# Fitting an antibody to a phage tail protein

Our target was a minor tail protein from Fromanvirus, possibly just one domain of it. The site was a helical stretch together with a neighbouring strand and loop.

Target sequence: MEEYDFALRYEGRMEPEGPWIEVLVPATSLEEAQAGYDLSLPTMEGNENLRNLEVVYTPKIKWSVWPQ

Starting antibody Fv: VH: EVQLLESGGGLEQPGGSLRLSCVVSGFTISDYHMNWVRQAPGKGLEWVAIIPKYTNSEYHADSVKGRFTISRDDSKNTLFLQMNNLRAEDTAVYYCTTGGFGTGDYVYDFWGQGTLVTVSS VL: DIVMTQSPLSLPVSPGEPASISCRSTQSLLHLFEERLDWYLQKPGQSPQLLIYLASKRYSGVPDRFSGSGSGTYFTLKISRVEAEDFGVYYCVQIGSLPFTFGQGTKLEIK

A model of the two together, with the target as the first chain:
């Protein structure tokens, strides 16, 4: 049972000096996120409009009943 | 000049093993995404496996996972595909290729001539 | 897995005529701000060769009669005037996520 959700995170901008936009690409597993990282990393090199490529994670969301 | 030369194909029986080699000259294989792509006779192209650029990570298609292993030997500038527990559906021409993937601002499309693997029943 | 569907699967044309081939994906191919869709030609008895990368960019040495367009889930390869050397099987492939998946191929053949 996975206790985390994983994603590939990067930042991009549409043009030099434009605002940076954070992008999260959801993954179904750590293996899938790592595969995405490995494939994307070389594209990041030499592209000044892309940065901060990382595999990221968060604890799975757990809903609780609101006390009455 | 760039050359990718596949070898190691041949006839095998179901359950057998083969090891394909791809000897590369003209570029350093660790600087590129290196793939195996196959094509069954008279059929379309199917991606088989990749070692991404600058990594030792190996990724395989579900149809071959657990049976085939991509690997490379950087000192010999050679890519390999170890094929175990062969099945009739593995019959295909196997290509070693960069697959057109870009690295930064560059795209490279290098393919070998292919090596035929035949798995007879 | 992302399924790539080409249309038509067979395209008879005469030399000098235009040709258009489409490719649809089951998911958006936008990744790292580029459409991760390539087009290949495989001539009889040859290895595949790249024509168009990132949906619209011509690979080195590819004539300008070839053009690619599209975004998201729908892509088109066009040949403005088919030449004798253009006959063969055309494949689209998505390279945005593993597993990489090809379309079924479109055979461009003499009418």
């Amino acid at each position: 049972m996975e206790e985390y959700d994983f994603a590939l995170r990067y930042e991009g901008r549409m043009e030099p000096e434009g605002p940076w936009i954070e992008v999260l690409v959801p993954a179904t597993s750590l293996e899938e996120a790592q595969a995405g990282y490995d494939l994307s990393l070389p594209t990041m090199e030499g592209n000044e409009n892309l940065r901060n490529l990382e595999v990221v994670y968060t604890p799975k969301i757990k809903w609780s009943v609101w006390p009455q | 000049e760039v050359q990718l030369l596949e070898s190691g194909g041949g006839l095998e029986q179901p359950g057998g093993s083969l090891r394909l080699s791809c000897v590369v000259s003209g570029f350093t294989i660790s600087d590129y995404h290196m793939n195996w792509v196959r094509q069954a006779p008279g059929k379309g192209l199917e991606w088989v496996a990749i070692i991404p650029k600058y990594t030792n990570s190996e990724y395989h298609a579900d149809s071959v996972k657990g049976r085939f292993t991509i690997s490379r030997d950087d000192s010999k500038n050679t890519l390999f595909l170890q094929m175990n527990n062969l099945r009739a559906e593995d019959t295909a021409v196997y290509y070693c290729t960069t697959g057109g993937f870009g690295t930064g601002d560059y795209v490279y499309d290098f393919w070998g001539q292919g090596t035929l693997v035949t798995v007879s029943s | 897995d992302i399924v790539m569907t080409q249309s038509p699967l067979s395209l008879p044309v005469s030399p000098g005529e235009p040709a258009s081939i489409s490719c649809r994906s089951t998911q958006s191919l936008l990744h790292l701000f580029e459409e991760r869709l390539d087009w290949y030609l495989q001539k009889p008895g040859q290895s595949p060769q790249l024509l168009i990368y990132l949906a619209s960019k011509r690979y080195s040495g590819v004539p300008d009669r070839f053009s690619g367009s599209g975004s998201g889930t729908y892509f088109t390869l066009k040949i403005s005037r088919v030449e004798a050397e253009d006959f063969g099987v055309y494949y689209c492939v998505q390279i945005g996520s593993l597993p990489f998946t090809f379309g079924q191929g479109t055979k461009l053949e003499i009418k």

Numbering runs sequentially along each chain, and binder residues carry a VH or VL label. At the outset, CDR-H2 gathered around target D38, CDR-H1 and CDR-L3 met target L39, and CDR-L1 reached across to the strand and loop. Every structure and binding outcome here came from computed models of the complex, and none was measured.

## 1. VH Y59→F

VH Y59→F rendered the antibody a weaker predicted binder than the starting design, our first incumbent. The tyrosine had rested against target A35 and D38, hydrogen-bonding to D38 and to the backbone of A35. The variant could not be placed reliably, but phenylalanine lacks only the hydroxyl, so those bonds probably mattered.

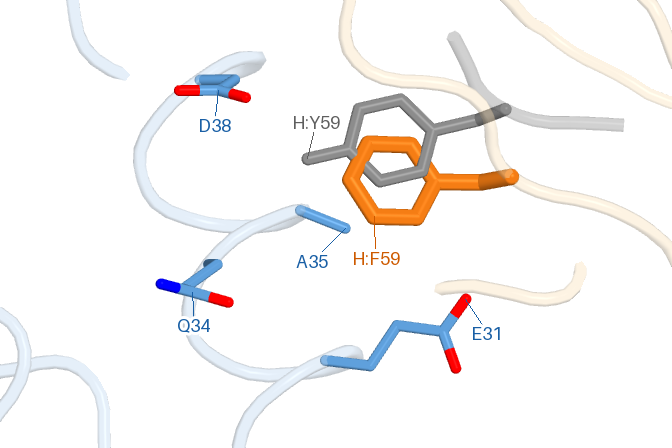
VH Y59→F, with the old side chain gray, the new one orange, and target E31, Q34, A35 and D38 blue. In every panel, a dashed line is a polar contact in that particular model; the description keeps to bonds found in a majority of the models.

## 2. VH H33→L / VH G104→H / VL F33→V

Once these replacements were introduced, the modelled interaction weakened. VH H33 had touched target L39 and P42, VL F33 had covered target G12, R13 and M14, and VH G104 had lacked a steady partner. With the new pose uncertain, no single replacement could be blamed.

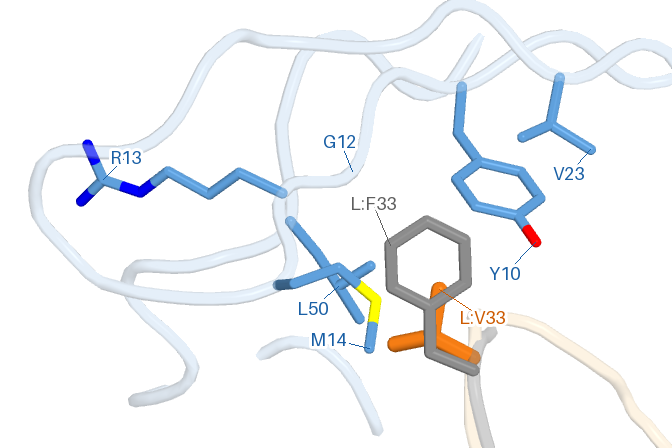
VL F33→V beside target G12, R13 and M14.

## 3. VH H33→A / VL L32→N / VL F100→L

When the binder took on this trio, its predicted engagement was impaired. VH H33 and VL F100 had both met target L39, while VL L32 had nestled among target Y10, S40 and T43. No dependable pose emerged, though smaller or more polar side chains plausibly loosened both patches.

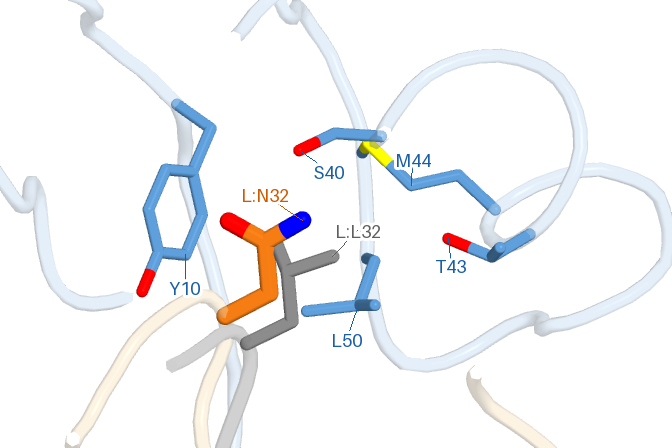
VL L32→N among target Y10, S40 and T43.

## 4. VH G102→L

The computed effect of VH G102→L on binding was essentially null, so the incumbent stayed. Neither residue held a lasting contact from this CDR-H3 position, suggesting that the extra bulk was tolerated but unused.

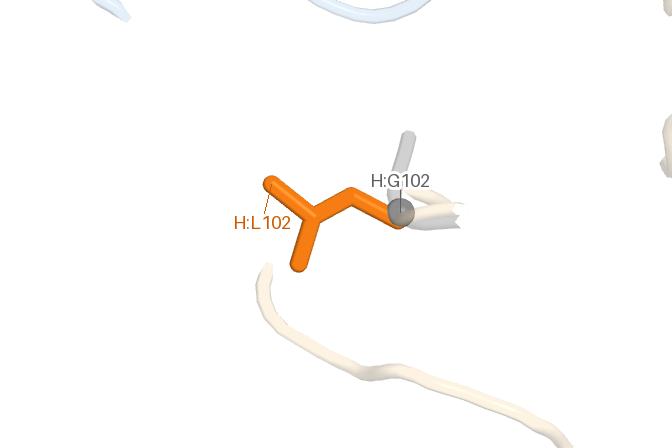
VH G102→L, with no target residue near enough to draw.

## 5. VL L98→F

With VL L98→F, predicted affinity diminished versus the incumbent. This CDR-L3 leucine had lain against target L39. The variant's placement was unresolved, but a rigid ring may have fitted poorly where two leucines had met.

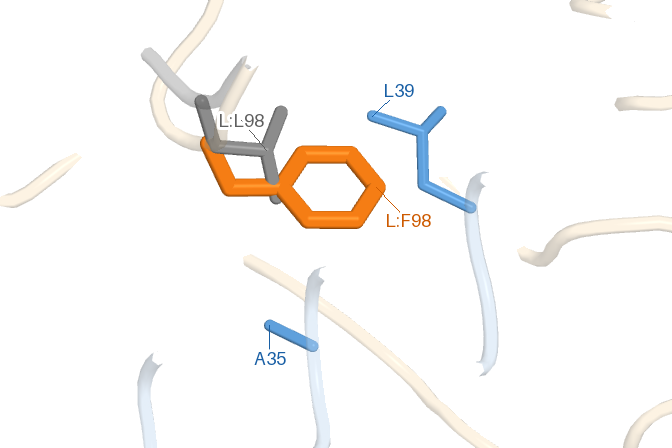
VL L98→F near target A35 and L39.

## 6. VH Y59→I

VH Y59→I made the binder less potent in the prediction and left its pose in doubt. Isoleucine offered target A35 and D38 neither ring nor hydroxyl. As with phenylalanine, a purely hydrophobic side chain seemed a poor substitute for a hydrogen-bond donor.

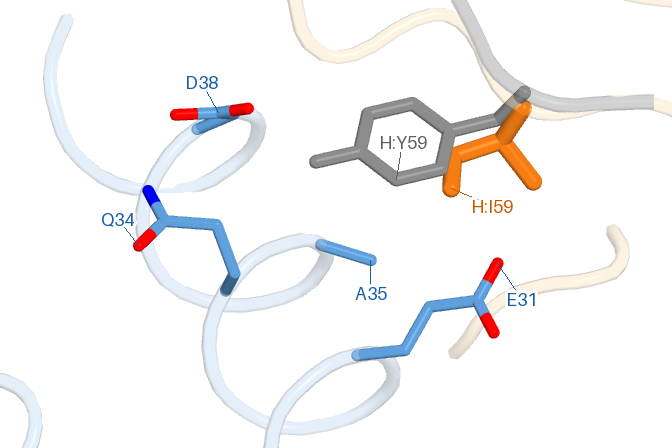
VH Y59→I laid onto the earlier design's pose, beside target E31, Q34, A35 and D38.

## 7. VH S57→R

Once VH S57→R was introduced, the predicted interaction strengthened, and this design became the incumbent. Serine had hydrogen-bonded to target D38 from CDR-H2. Arginine formed a salt bridge with that aspartate and also leaned on target Q34, so both its positive charge and its reach probably helped.

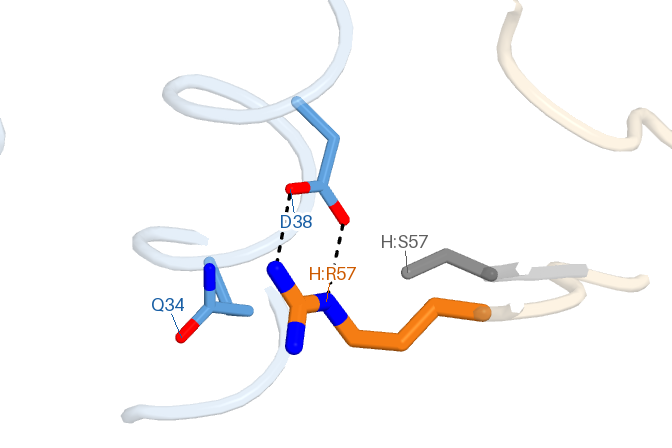
VH S57→R with target Q34 and D38.

## 8. VH Y54→F / VH G104→D / VL L98→F

When the binder adopted these replacements, its modelled engagement was severely impaired. VH Y54 had contacted target P42 and hydrogen-bonded to target E45, VH G104 had grazed target T43, and VL L98 had met target A35 and L39. No trustworthy pose remained. VL L98→F had already been costly alone, and removing a hydroxyl and adding an acid near an acidic helix may have compounded that.

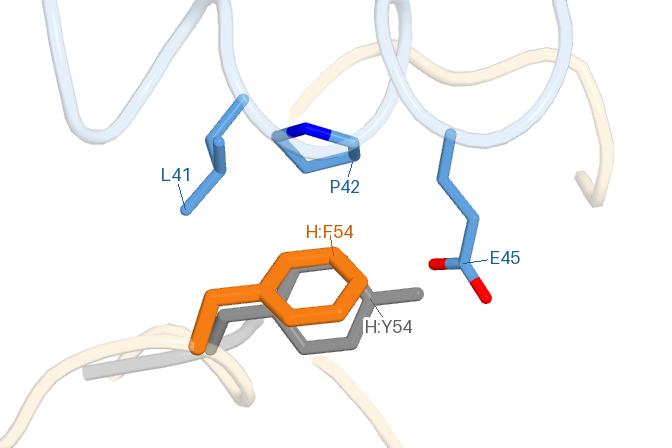
VH Y54→F beside target L41, P42 and E45.

## 9. VH H33→R / VL L32→W

This pair's predicted effect on binding was strongly unfavorable. VH H33 had sat against target L39 and P42, and VL L32 among target Y10, S40, T43 and L50. Larger side chains may have crowded these spots, although the model was too uncertain to show it.

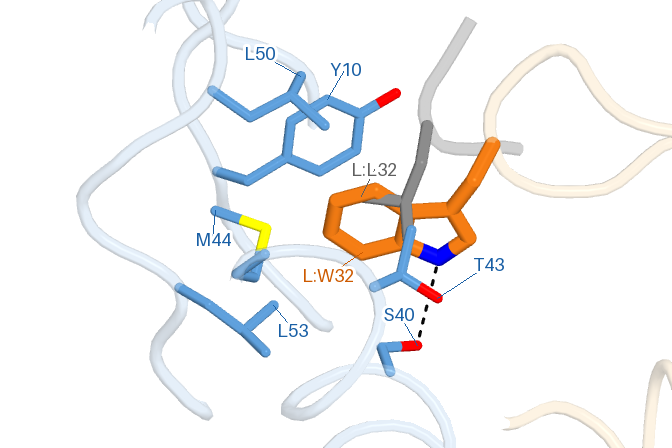
VL L32→W among target Y10, S40, T43 and L50.

## 10. VH Y54→F / VH Y59→N / VL L32→A

Here, computed affinity fell far below the incumbent's. The two tyrosines had hydrogen-bonded to target E45 and D38, respectively, and the leucine had filled the space by target Y10. The complex had no convincing arrangement, perhaps because several footholds were disturbed together.

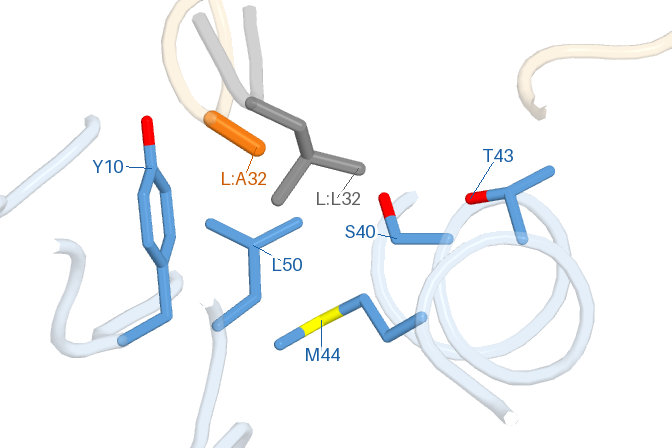
VL L32→A near target Y10, S40, T43 and L50.

## 11. VH K53→G / VH G102→V

These replacements rendered the antibody a stronger predicted binder, and both were carried forward. VH G53 gave up the lysine's contact with target P42. VH V102 hydrogen-bonded through its backbone to target T43, which glycine had only brushed. Valine may have restrained CDR-H3 usefully, but leucine there had been neutral, and neither replacement was tested alone.

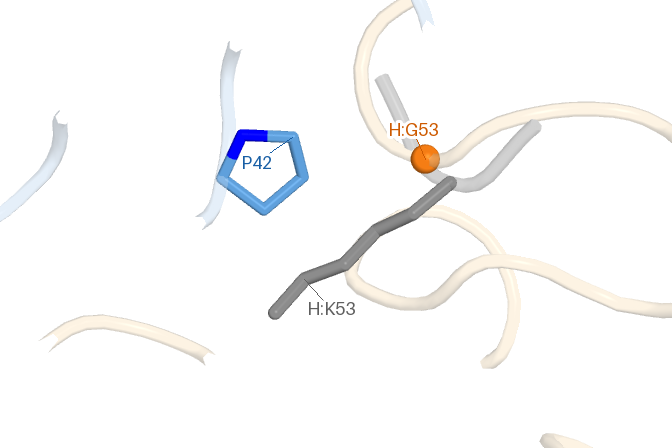
VH K53→G beside target P42.

## 12. VH V102→F / VH G104→I / VL S97→P

With this set introduced, the computed interaction weakened. VH F102 pressed against target T43 without valine's backbone hydrogen bond, VH I104 reached target E45, and VL P97 lost serine's faint touch on target L39. Elsewhere, VH Y59 gained target E31, while VL F33 traded target M14 and V23 for L50. The new packing apparently did not repay the losses.

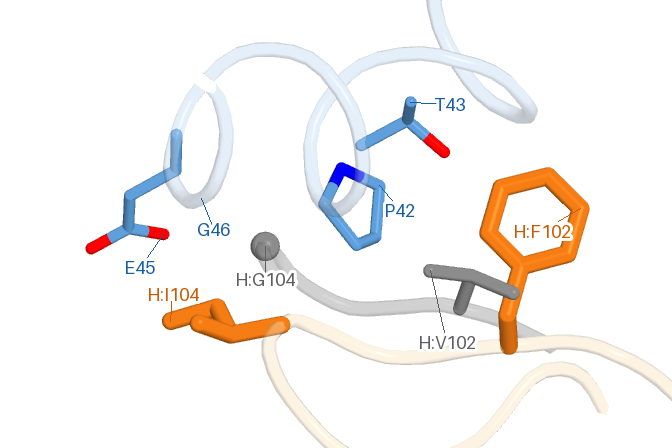
VH V102→F / VH G104→I with target P42, T43, E45 and G46.

## 13. VH G99→I

When the binder took on VH G99→I, its predicted engagement was enhanced, giving a new incumbent. Neither residue steadily contacted the target. However, VH V102 gained a backbone-to-backbone hydrogen bond with target T43, and VH Y54 regained its bond to target E45. The benefit was presumably indirect, perhaps through a steadier CDR-H3.

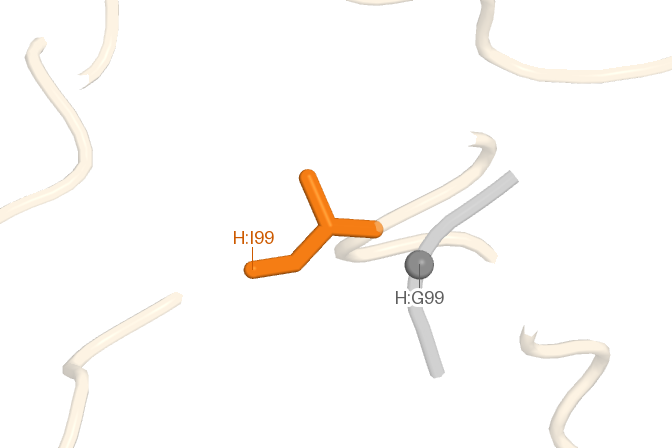
VH G99→I, with no target residue close enough to show.

## 14. VL R36→F / VL G96→V / VL S97→R

The modelled effect on binding was favorable, and all three joined the incumbent. Before and after, VL position 36 only skimmed target T43, and the other two skimmed target L39. VL R97 added a glancing contact with target E32, possibly a helpful charge pairing. Meanwhile, VH R57 lost packing against target D38 but kept its salt bridge, and VL F33 lost packing against target Y10. These contacts did not clearly explain the gain.

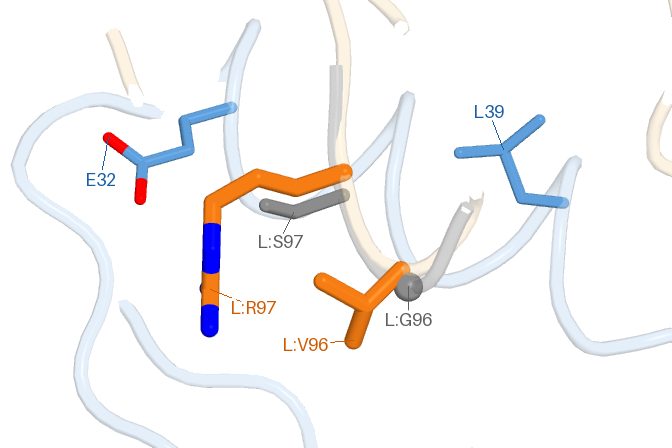
VL G96→V / VL S97→R near target E32 and L39.

## 15. VH H33→L

With VH H33→L, predicted affinity was roughly retained, and the incumbent stood. Histidine had touched target L39 and P42 and hydrogen-bonded to the L39 backbone, whereas leucine merely grazed target D38 and L39. VH T103 also lost its bond to target P42. New packing and a hydrogen bond from VH Y54 to the backbone of target D38 may have compensated.

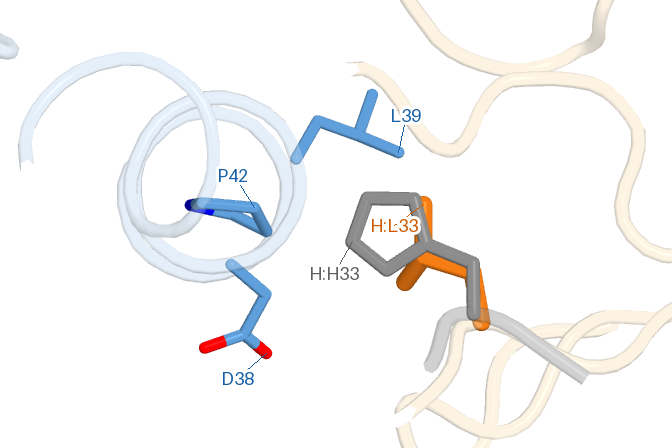
VH H33→L beside target D38, L39 and P42.

## 16. VH Y59→N / VL F100→K

This pair left the binder less potent in the prediction. Asparagine scarcely reached target A35 and lost tyrosine's hydrogen bonds, while lysine offered hydrophobic target L39 a charged, glancing neighbour in place of a ring. VH V102 also lost its backbone-to-backbone bond with target T43. New contacts from VL H31 to target Y10 and from VL F36 to target T43 apparently fell short of compensating.

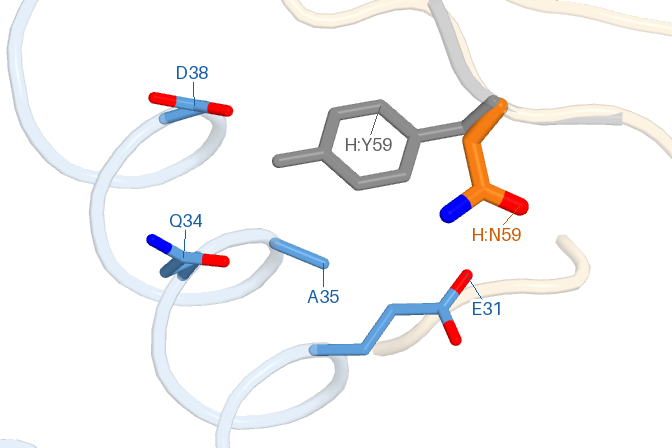
VH Y59→N near target E31, Q34, A35 and D38.

## What the predictions favored

The best overall was design 14, predicted to bind far better than the start. It carried VH K53→G / VH S57→R / VH G99→I / VH G102→V / VL R36→F / VL G96→V / VL S97→R.

Final sequence: VH: EVQLLESGGGLEQPGGSLRLSCVVSGFTISDYHMNWVRQAPGKGLEWVAIIPGYTNREYHADSVKGRFTISRDDSKNTLFLQMNNLRAEDTAVYYCTTIGFVTGDYVYDFWGQGTLVTVSS VL: DIVMTQSPLSLPVSPGEPASISCRSTQSLLHLFEEFLDWYLQKPGQSPQLLIYLASKRYSGVPDRFSGSGSGTYFTLKISRVEAEDFGVYYCVQIVRLPFTFGQGTKLEIK

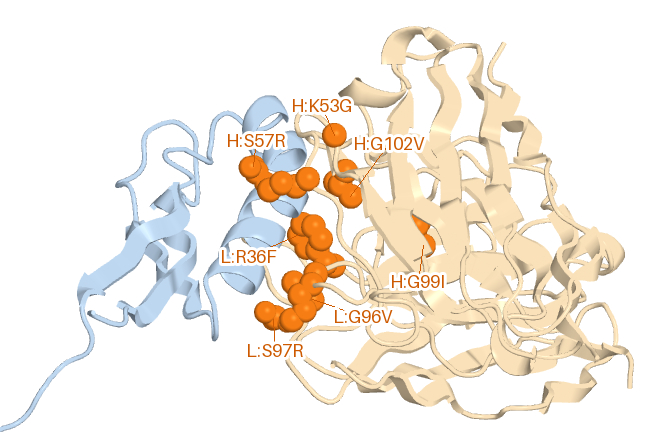
The whole final complex, with the target pale blue, the binder pale orange, and side chains that differ from the start as orange spheres.

So what did this target want? Around target D38, the predictions favored a long, positive side chain at VH 57 and tyrosine at VH 59. Target L39 suited hydrophobic partners, VL L98 and VL F100, alongside VH H33, where leucine was also tolerated. VL L32 and VL F33 covered the strand and loop, though they were only ever replaced alongside other residues, and VL H31 hydrogen-bonded to target S40. At target P42 and T43, the favored designs bonded to the backbone through CDR-H3, with β-branched residues at VH 99 and VH 102 plausibly shaping that loop.

The predictions argued against removing the VH Y59 hydroxyl or putting phenylalanine at VL 98. Less directly, they discouraged resizing VL L32, placing charge at VH 33 or VL 100, and adding bulk to CDR-H3 at the expense of its backbone hydrogen bonds.